# Two Arginines Beside a Greasy Patch: Changes at an HPr Antibody Interface

The target is an HPr domain-containing protein from Thermoactinomycetaceae, and its surface poses a mixed chemical problem. Helix residues L17, L48, V52 and V56 offer a greasy patch, which favors snug, water-shedding side chains. Right beside it sit R28, R29 and K46, all positively charged, with E25 as a lone negative neighbor. A binder has to satisfy both halves at once.

Target sequence: MPVRKKRNFTIRAKPSLREVTQFVETARRYSSHIMVCHGKITANSKGLLGLVSLFVGVESGDQLVLTAAGPDAEQALKQLSDFFHNIPIYEGTSLEASVQNEQTSR

The binder is an antibody Fv. H: marks its heavy chain and L: its light chain, residues are numbered sequentially along each chain, and residues without a prefix belong to the target.

Starting design: VH: EVQLVESGGGLVQPGGSLRLSCAASGFTFISYTMHWVRQAPGKGLEWVAGIISIVGFAYYADSVKGRFTISADTSKNTAYLQMNSLRAEDTAVYYCARENDDESDTFDYWGQGTLVTVSS VL: DIQMTQSPSSLSASVGDRVTITCRASQDIRKYLAWYQQKPGKAPKLLISWASSLQSGVPSRFSGSGSGTDFTLTISSLQPEDFATYYCQQNLRIKVTFGQGTKVEIK

Backbone model:
């Protein structure tokens, strides 16, 4: 079993549903098994519904963890964590305003 | 058990409007992504639109964007397709389909289809 | 957009024949490929997900293979109920696309 790699980060703004969609489609190009973790809630980065449900409970300033295991894990973590650093913070918009919340039950 | 029943098809003139319904039963509707797929007579399958029911996020094929609106009423377990500015090339059988709730994102259940004919 | 091209567009075969249908994606979709069967006047039915995973209740004579851009559906011994049109679908993108279909007819 290859060593699981991880990257911690603080989310600057809640991603929009379009941004979550783009994240999923990017993740699907990597062969590694990639998970997004928010506290005790974990979602597969390649499953749109699960990831949308995870982000319902995410607020600006929260800690998230990406984990990846597989042959392209480092490349995947770099690309996907850079995705979160590129989420814009719009003038006059609160940091939590970019993604509509929904239920997180799984 | 899982059932999807389309309705609302019919004959309409070019430039007209029509609203399709997909009544769902046998599963927790809000937990699924719903789709419309059409098939012109003698032609193949063409994806039209999808909606993530729990948040109402809708997305569309380029061929219908700006003219069609997918929506869902979770209290009625029903998805809708509002079709405006209809053209002859929109003539097709319209299917609703449920996206599997696993990461494969395949369409595991389909309705019987409803025919839309756009003709003068 | 990701275009899916099936080959052949149609074929004629006899009961018991081995049938092979191919599907090519315009870009690498890894294993995000499904196969559907459609009989005249009926809705499509999902056969295979993840390029090679058989859906529950699908006969084992159906198999899928491939990854990246080139994919194959194989029917090892064609049965009378297998005369239908077959579609591939990419689902790497949430805006899914289908191949144009392959009609399998009685010889």

In the starting model, the heavy chain covers most of the greasy patch with H:I52, H:V55 and H:F57, while the light chain handles most of the arginine side. The structures here are computed, and so is every verdict on whether a change helps, hurts or leaves binding alone; nothing is measured.

## L:I94H

How is binding affected by L:I94H? In the working design, L:I94 sits in CDR-L3, where its side chain packs against T21 and L48 and its backbone hydrogen-bonds to E25.

Negatively, and by a large margin, according to the prediction. The model no longer settles on a placement it can trust, so there are no new contacts to read. A likely reason is polarity: histidine is a poorer partner than isoleucine for a leucine. The working design stays as it was.

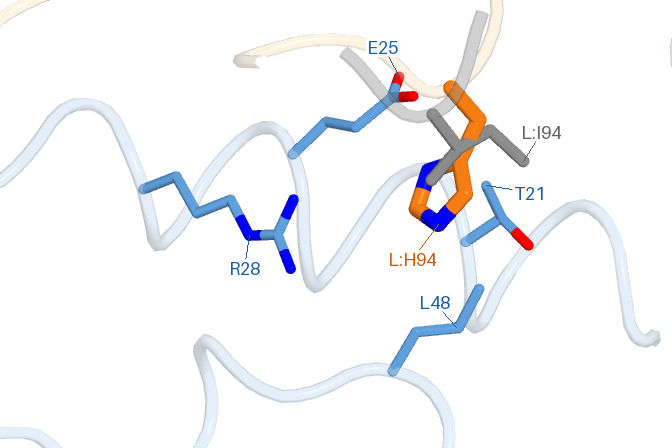
Close-up of L:I94H, with the old side chain in gray, the new one in orange and target residues including T21, E25 and L48 in blue. Throughout, dashed lines are the polar contacts of just the one model drawn; the discussion ignores those that don't recur across predictions.

## H:I54G

Suppose someone swapped in H:I54G. Would that be an upgrade for binding? H:I54 is in CDR-H2 and makes only glancing contact with L49, so there seems to be little to lose.

No, a large downgrade is predicted. The variant has no dependable modelled pose. The small contact with L49 doesn't explain so big a drop. Glycine has no side chain and makes a backbone more flexible, so the loop itself may be what suffers. The change is not kept.

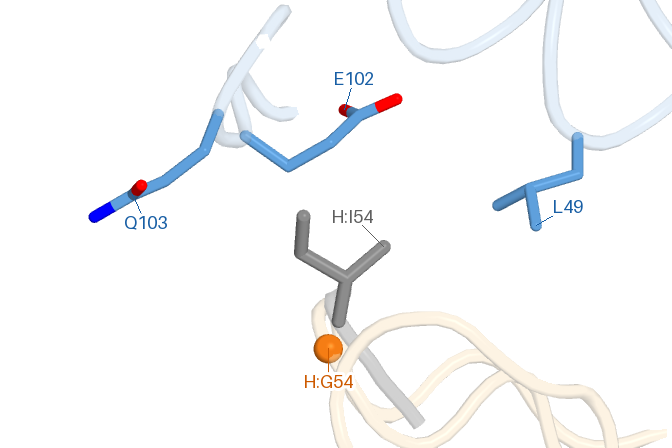
Close-up of H:I54G laid onto the earlier design's pose, with target residues L49, E102 and Q103.

## L:R93Y

Rate L:R93Y as a modification to the binder's binding. L:R93, in CDR-L3, packs along E25 but also lies near R29, a positive charge facing a positive charge.

Neutral, most likely: the predicted binding is about the same. The pose shifts a little, and the tyrosine still packs on E25 while gaining a hydrogen bond to R29. Tyrosine is large, uncharged and able to hydrogen-bond, which probably lets it stand in for arginine here. With no predicted gain, the working design keeps L:R93.

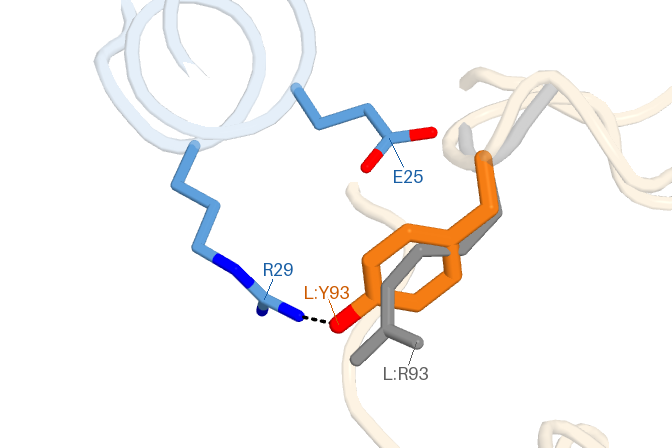
Close-up of L:R93Y, with target residues E25 and R29.

## L:R93H

Is L:R93H an upgrade over the working design for binding? The position is the same, and so are the stakes: packing on E25, with R29's like charge close by.

No, it's a downgrade, and the model expects a large one. No reliable pose emerges. Histidine also has a ring and can hydrogen-bond, but it is shorter than either arginine or tyrosine, so it may not reach its neighbors as well. That is an inference, since there are no trustworthy contacts to check it against. L:R93 remains.

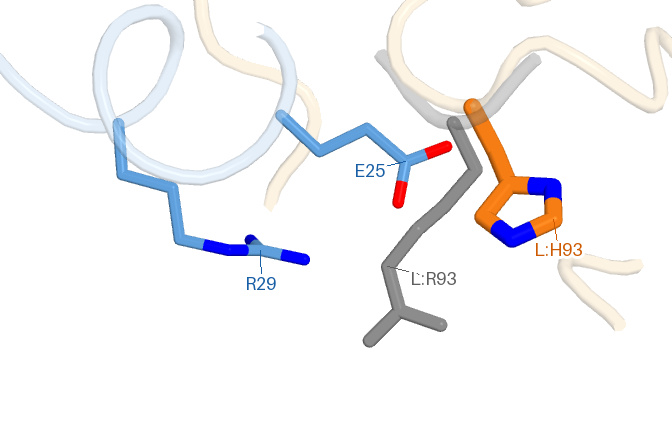
Close-up of L:R93H, with target residues E25 and R29.

## L:I94Q

Sorry for my English, but I want to ask: after the L:I94Q mutation, is the binding to the target going down? L:I94 still packs on T21 and L48 in the working design, with its backbone bonded to E25.

Yes, it goes down, and far down, in the prediction. Once more the modelled complex loses its definite placement. Glutamine is about as long as isoleucine but polar, and, as with histidine, that polarity is the probable trouble beside L48. L:I94 stays.

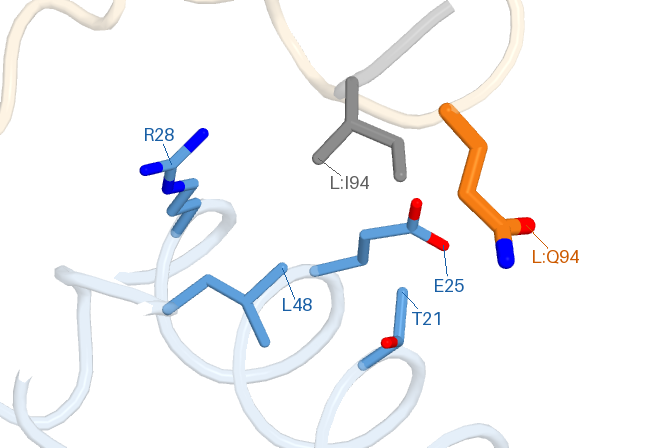
Close-up of L:I94Q, with target residues including T21, E25 and L48.

## L:Y32I

For the L:Y32I variant, indicate the direction of any change in binding to the target. L:Y32 belongs to CDR-L1, and its side chain lies against R28.

Downward: binding is predicted to deteriorate severely. The model can't place this variant with confidence. Isoleucine is greasy but has neither an aromatic ring nor a hydroxyl group, and a flat ring is often a good surface for an arginine to rest on. This variant alone can't say which of the two missing features matters. The working design is unchanged.

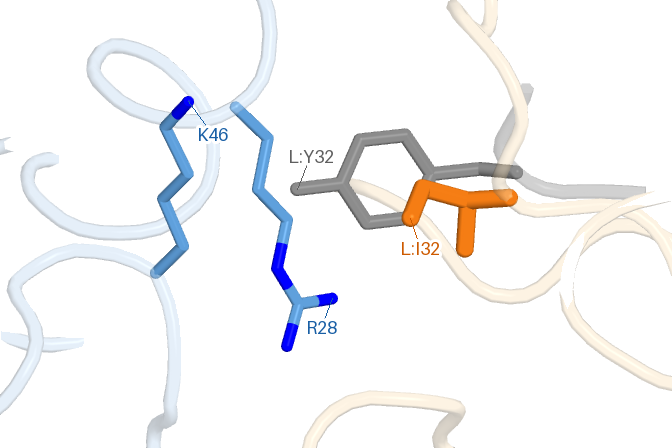
Close-up of L:Y32I laid onto the earlier design's pose, with target residues R28 and K46.

## L:L92P

How does L:L92P affect binding? L:L92 does two jobs in CDR-L3: its backbone hydrogen-bonds to R28, and its side chain packs on R29.

Negatively, with a large predicted loss. The variant yields no pose worth trusting. Proline locks part of the backbone into a restricted shape, which is a plausible problem where the backbone itself holds the target. The leucine side chain is lost as well, so the two effects can't be separated. L:L92 is retained.

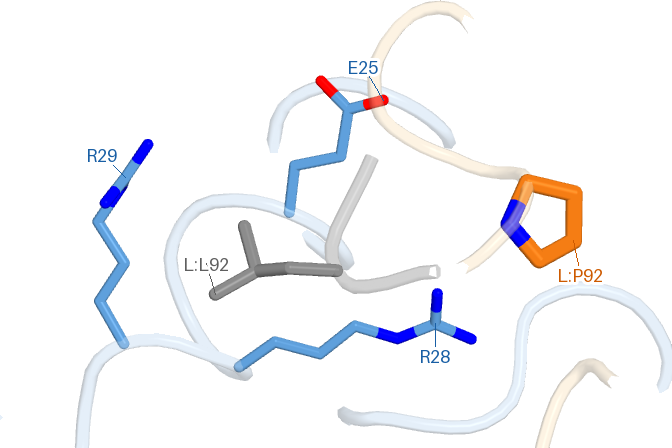
Close-up of L:L92P laid onto the earlier design's pose, with target residues E25, R28 and R29.

## L:Y32F

Suppose someone swapped in L:Y32F. Would that be an upgrade for binding? This change keeps the aromatic ring that lies on R28 and removes only the hydroxyl group.

No, a downgrade, and a large one by the model's estimate. The predicted placement falls apart here too. The ring alone is evidently not enough in these predictions, so the hydroxyl seems to matter. The listed contacts don't show why: in the working design, L:Y32 packs on R28 but has no hydrogen bond to the target. L:Y32 stays in place.

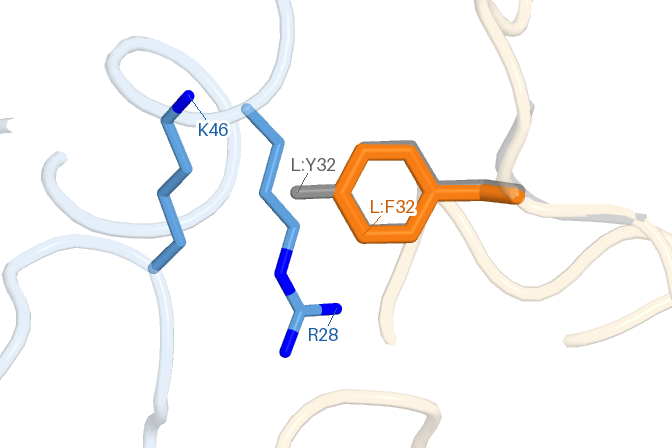
Close-up of L:Y32F laid onto the earlier design's pose, with target residues R28 and K46.

## L:I94V

Rate L:I94V as a modification to the binder's binding. The residue being replaced packs on T21 and L48 and has its backbone bonded to E25; valine is simply a slightly smaller greasy side chain.

Beneficial, most likely: the prediction is plainly better. The pose shifts, and L:V94 keeps the packing on T21 and L48, adds packing on E25, and holds the backbone hydrogen bond. The smaller side chain may allow a closer fit without giving up its greasy character. L:I94V is carried forward into the working design.

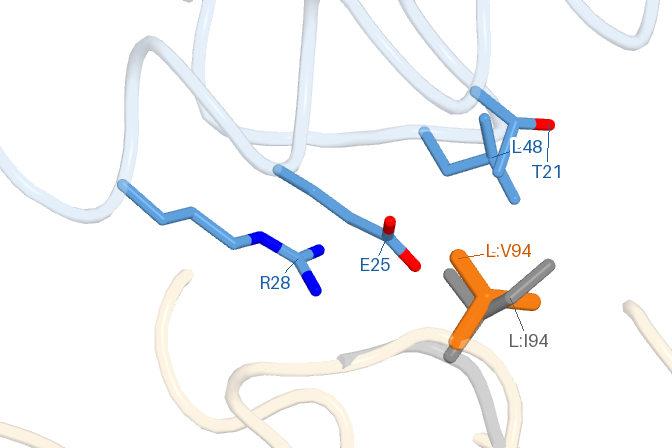
Close-up of L:I94V, with target residues including T21, E25 and L48.

## H:V55L

Is H:V55L an upgrade over the working design for binding? H:V55, in CDR-H2, packs on V52 and V56, so this change trades one greasy side chain for a larger one.

No, it's a downgrade, with a large predicted loss. The model finds no convincing pose. Since leucine is just as greasy, polarity can't be the issue; its extra bulk may simply not fit. H:V55 is kept.

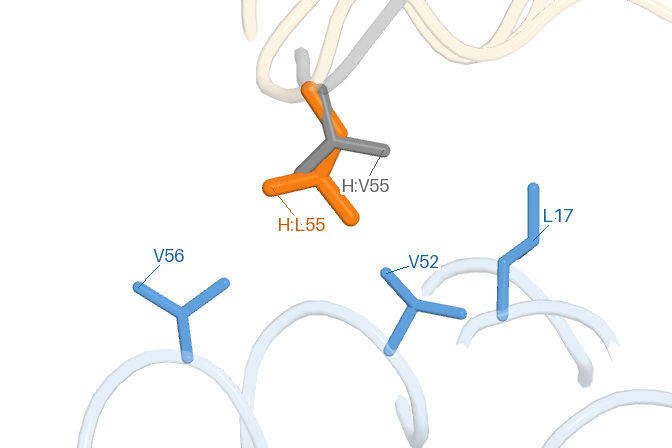
Close-up of H:V55L, with target residues L17, V52 and V56.

## H:T33I

Sorry for my English, but I want to ask: after the H:T33I mutation, is the binding to the target going down? H:T33 is in CDR-H1 and only grazes L49.

No, it goes up instead, and the predicted gain is large. The pose shifts, and H:I33 now packs on both L48 and L49. Replacing a partly polar side chain with a larger, fully greasy one plausibly suits this pair of leucines. H:T33I joins L:I94V in the working design.

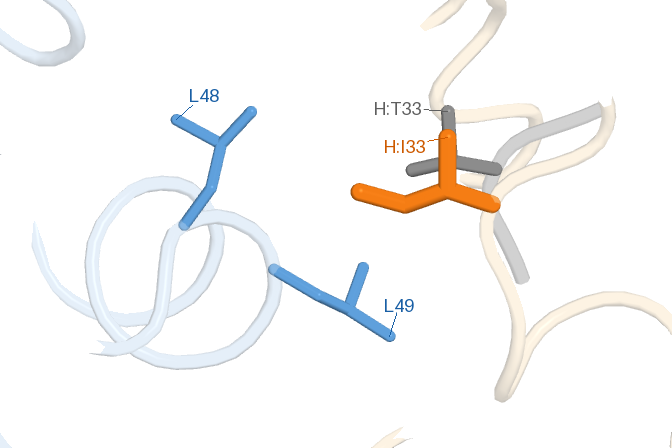
Close-up of H:T33I, with target residues L48 and L49.

## L:R30Q

For the L:R30Q variant, indicate the direction of any change in binding to the target. L:R30, in CDR-L1, uses its side chain to hydrogen-bond to the backbone of R28. It also packs on R29 and S31, despite the like charge of nearby K46.

Downward: binding is expected to deteriorate by a large margin. L:Q30 bonds to the backbone of R29 instead and still packs on R29, but the packing on S31 is gone. Elsewhere, H:G56 gains a backbone hydrogen bond to Q103, while L:R93 loses a salt bridge with E25. Glutamine is shorter than arginine, which may explain the narrower reach. Losing the charge near K46 brings no predicted benefit. L:R30 stays.

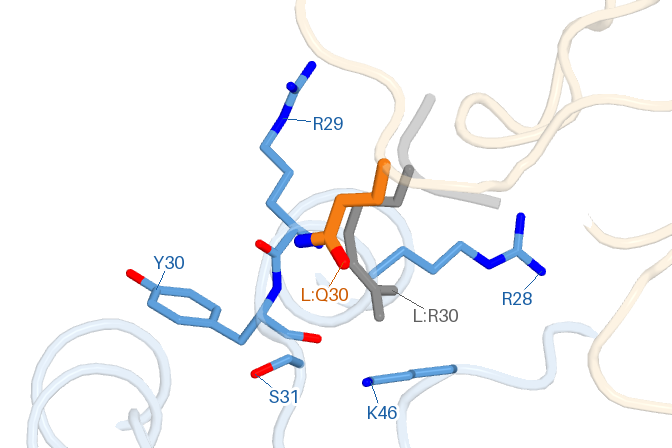
Close-up of L:R30Q, with target residues R28, R29, Y30, S31 and K46.

## H:D105P

How's binding affected by H:D105P? H:D105 sits in CDR-H3 and forms a salt bridge with R28, so this change gives up a pairing of opposite charges.

Positively, in the prediction, and by a plain step. H:P105 packs on R28 instead of pairing with its charge. The contacts alone don't explain why that should be better. One possibility is that proline's rigidity steadies the loop. H:D105P enters the working design.

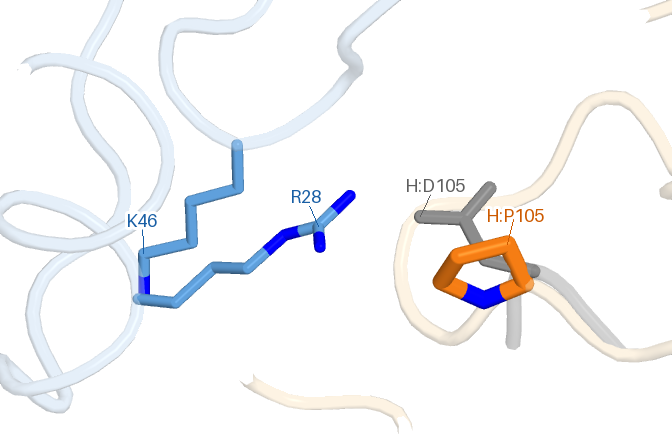
Close-up of H:D105P, with target residues R28 and K46.

## L:N91F

Suppose someone swapped in L:N91F. Would that be an upgrade for binding? L:N91, in CDR-L3, touches the target through its backbone, which hydrogen-bonds to R28.

No, more of a wash, as the model sees it. The backbone bond survives. Further away, H:D102 gains packing on G47 and hydrogen bonds to the backbone of L48 and L49, while H:F57 loses its packing on T21 and H:P105 its packing on R28. These gains and losses may roughly cancel. The working design keeps L:N91.

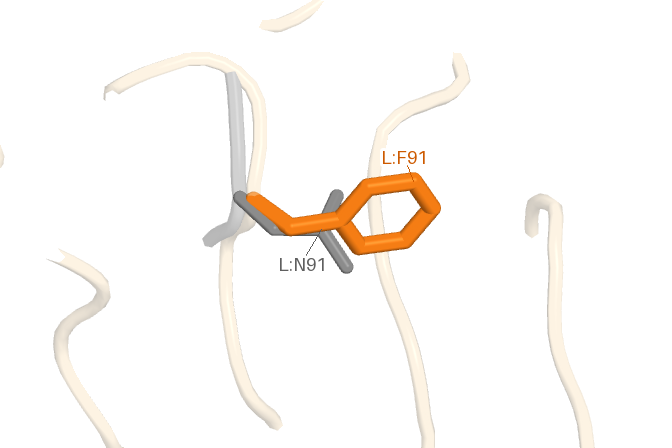
Close-up of L:N91F, with no target residue close enough to be drawn.

## L:R30F

Rate L:R30F as a modification to the binder's binding. L:R30 hydrogen-bonds to the backbone of R28 and Y30 and packs on R29 and S31, with K46's like charge nearby.

Harmful, most likely: predicted binding is plainly worse. L:F30 packs only on S31, though L:L92 picks up packing on R28. Phenylalanine's side chain can't make the hydrogen bonds that arginine made, which is the likeliest cost. The change is not kept.

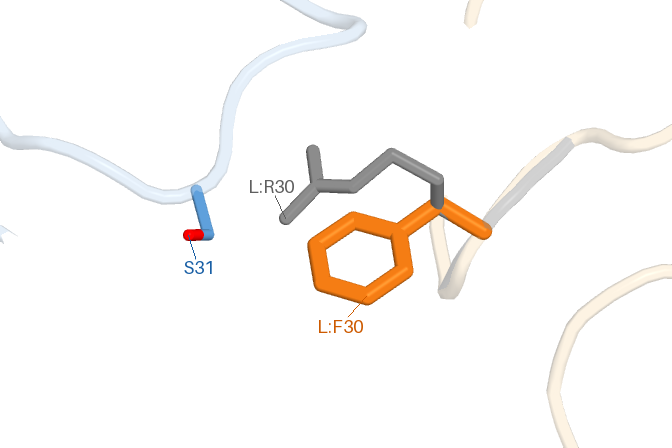
Close-up of L:R30F, the old binder laid onto the new pose, with target residue S31.

## The design that comes out ahead

The best design overall carries L:I94V + H:T33I + H:D105P, and it is predicted to bind far better than the starting design.

Final design: VH: EVQLVESGGGLVQPGGSLRLSCAASGFTFISYIMHWVRQAPGKGLEWVAGIISIVGFAYYADSVKGRFTISADTSKNTAYLQMNSLRAEDTAVYYCARENDDESPTFDYWGQGTLVTVSS VL: DIQMTQSPSSLSASVGDRVTITCRASQDIRKYLAWYQQKPGKAPKLLISWASSLQSGVPSRFSGSGSGTDFTLTISSLQPEDFATYYCQQNLRVKVTFGQGTKVEIK

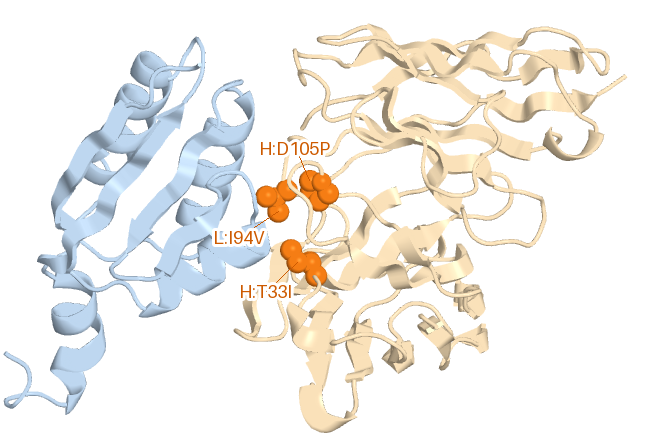
The whole final complex, with the target in pale blue, the binder in pale orange and the side chains that differ from the start as orange spheres.

## What this target wants from a binder

The predictions favor a greasy heavy-chain face against the leucine and valine patch. H:I33 packs on L48 and L49, H:I52 on L48 and V52, and H:F57 on L17 and T21. Size matters as well as greasiness: leucine at H:55 fares badly where valine does well, and glycine at H:54 is best avoided.

At L:94, the predictions favor a compact greasy side chain. Valine does better than isoleucine, and both do far better than histidine or glutamine.

Around R28 and R29, they favor keeping L:Y32 whole, ring and hydroxyl together, and keeping arginine at L:30 even with K46 close by. Neither glutamine nor phenylalanine replaces it. L:L92 should not become proline. L:93 tolerates arginine or tyrosine but not histidine, and L:91 accepts phenylalanine without clear gain or loss.

In CDR-H3, proline at H:105 is favored over aspartate, for reasons that remain uncertain. It is a useful reminder that an obvious salt bridge is not always the better choice. H:E103, which hydrogen-bonds to N44, is never varied here, so its importance is still an open question.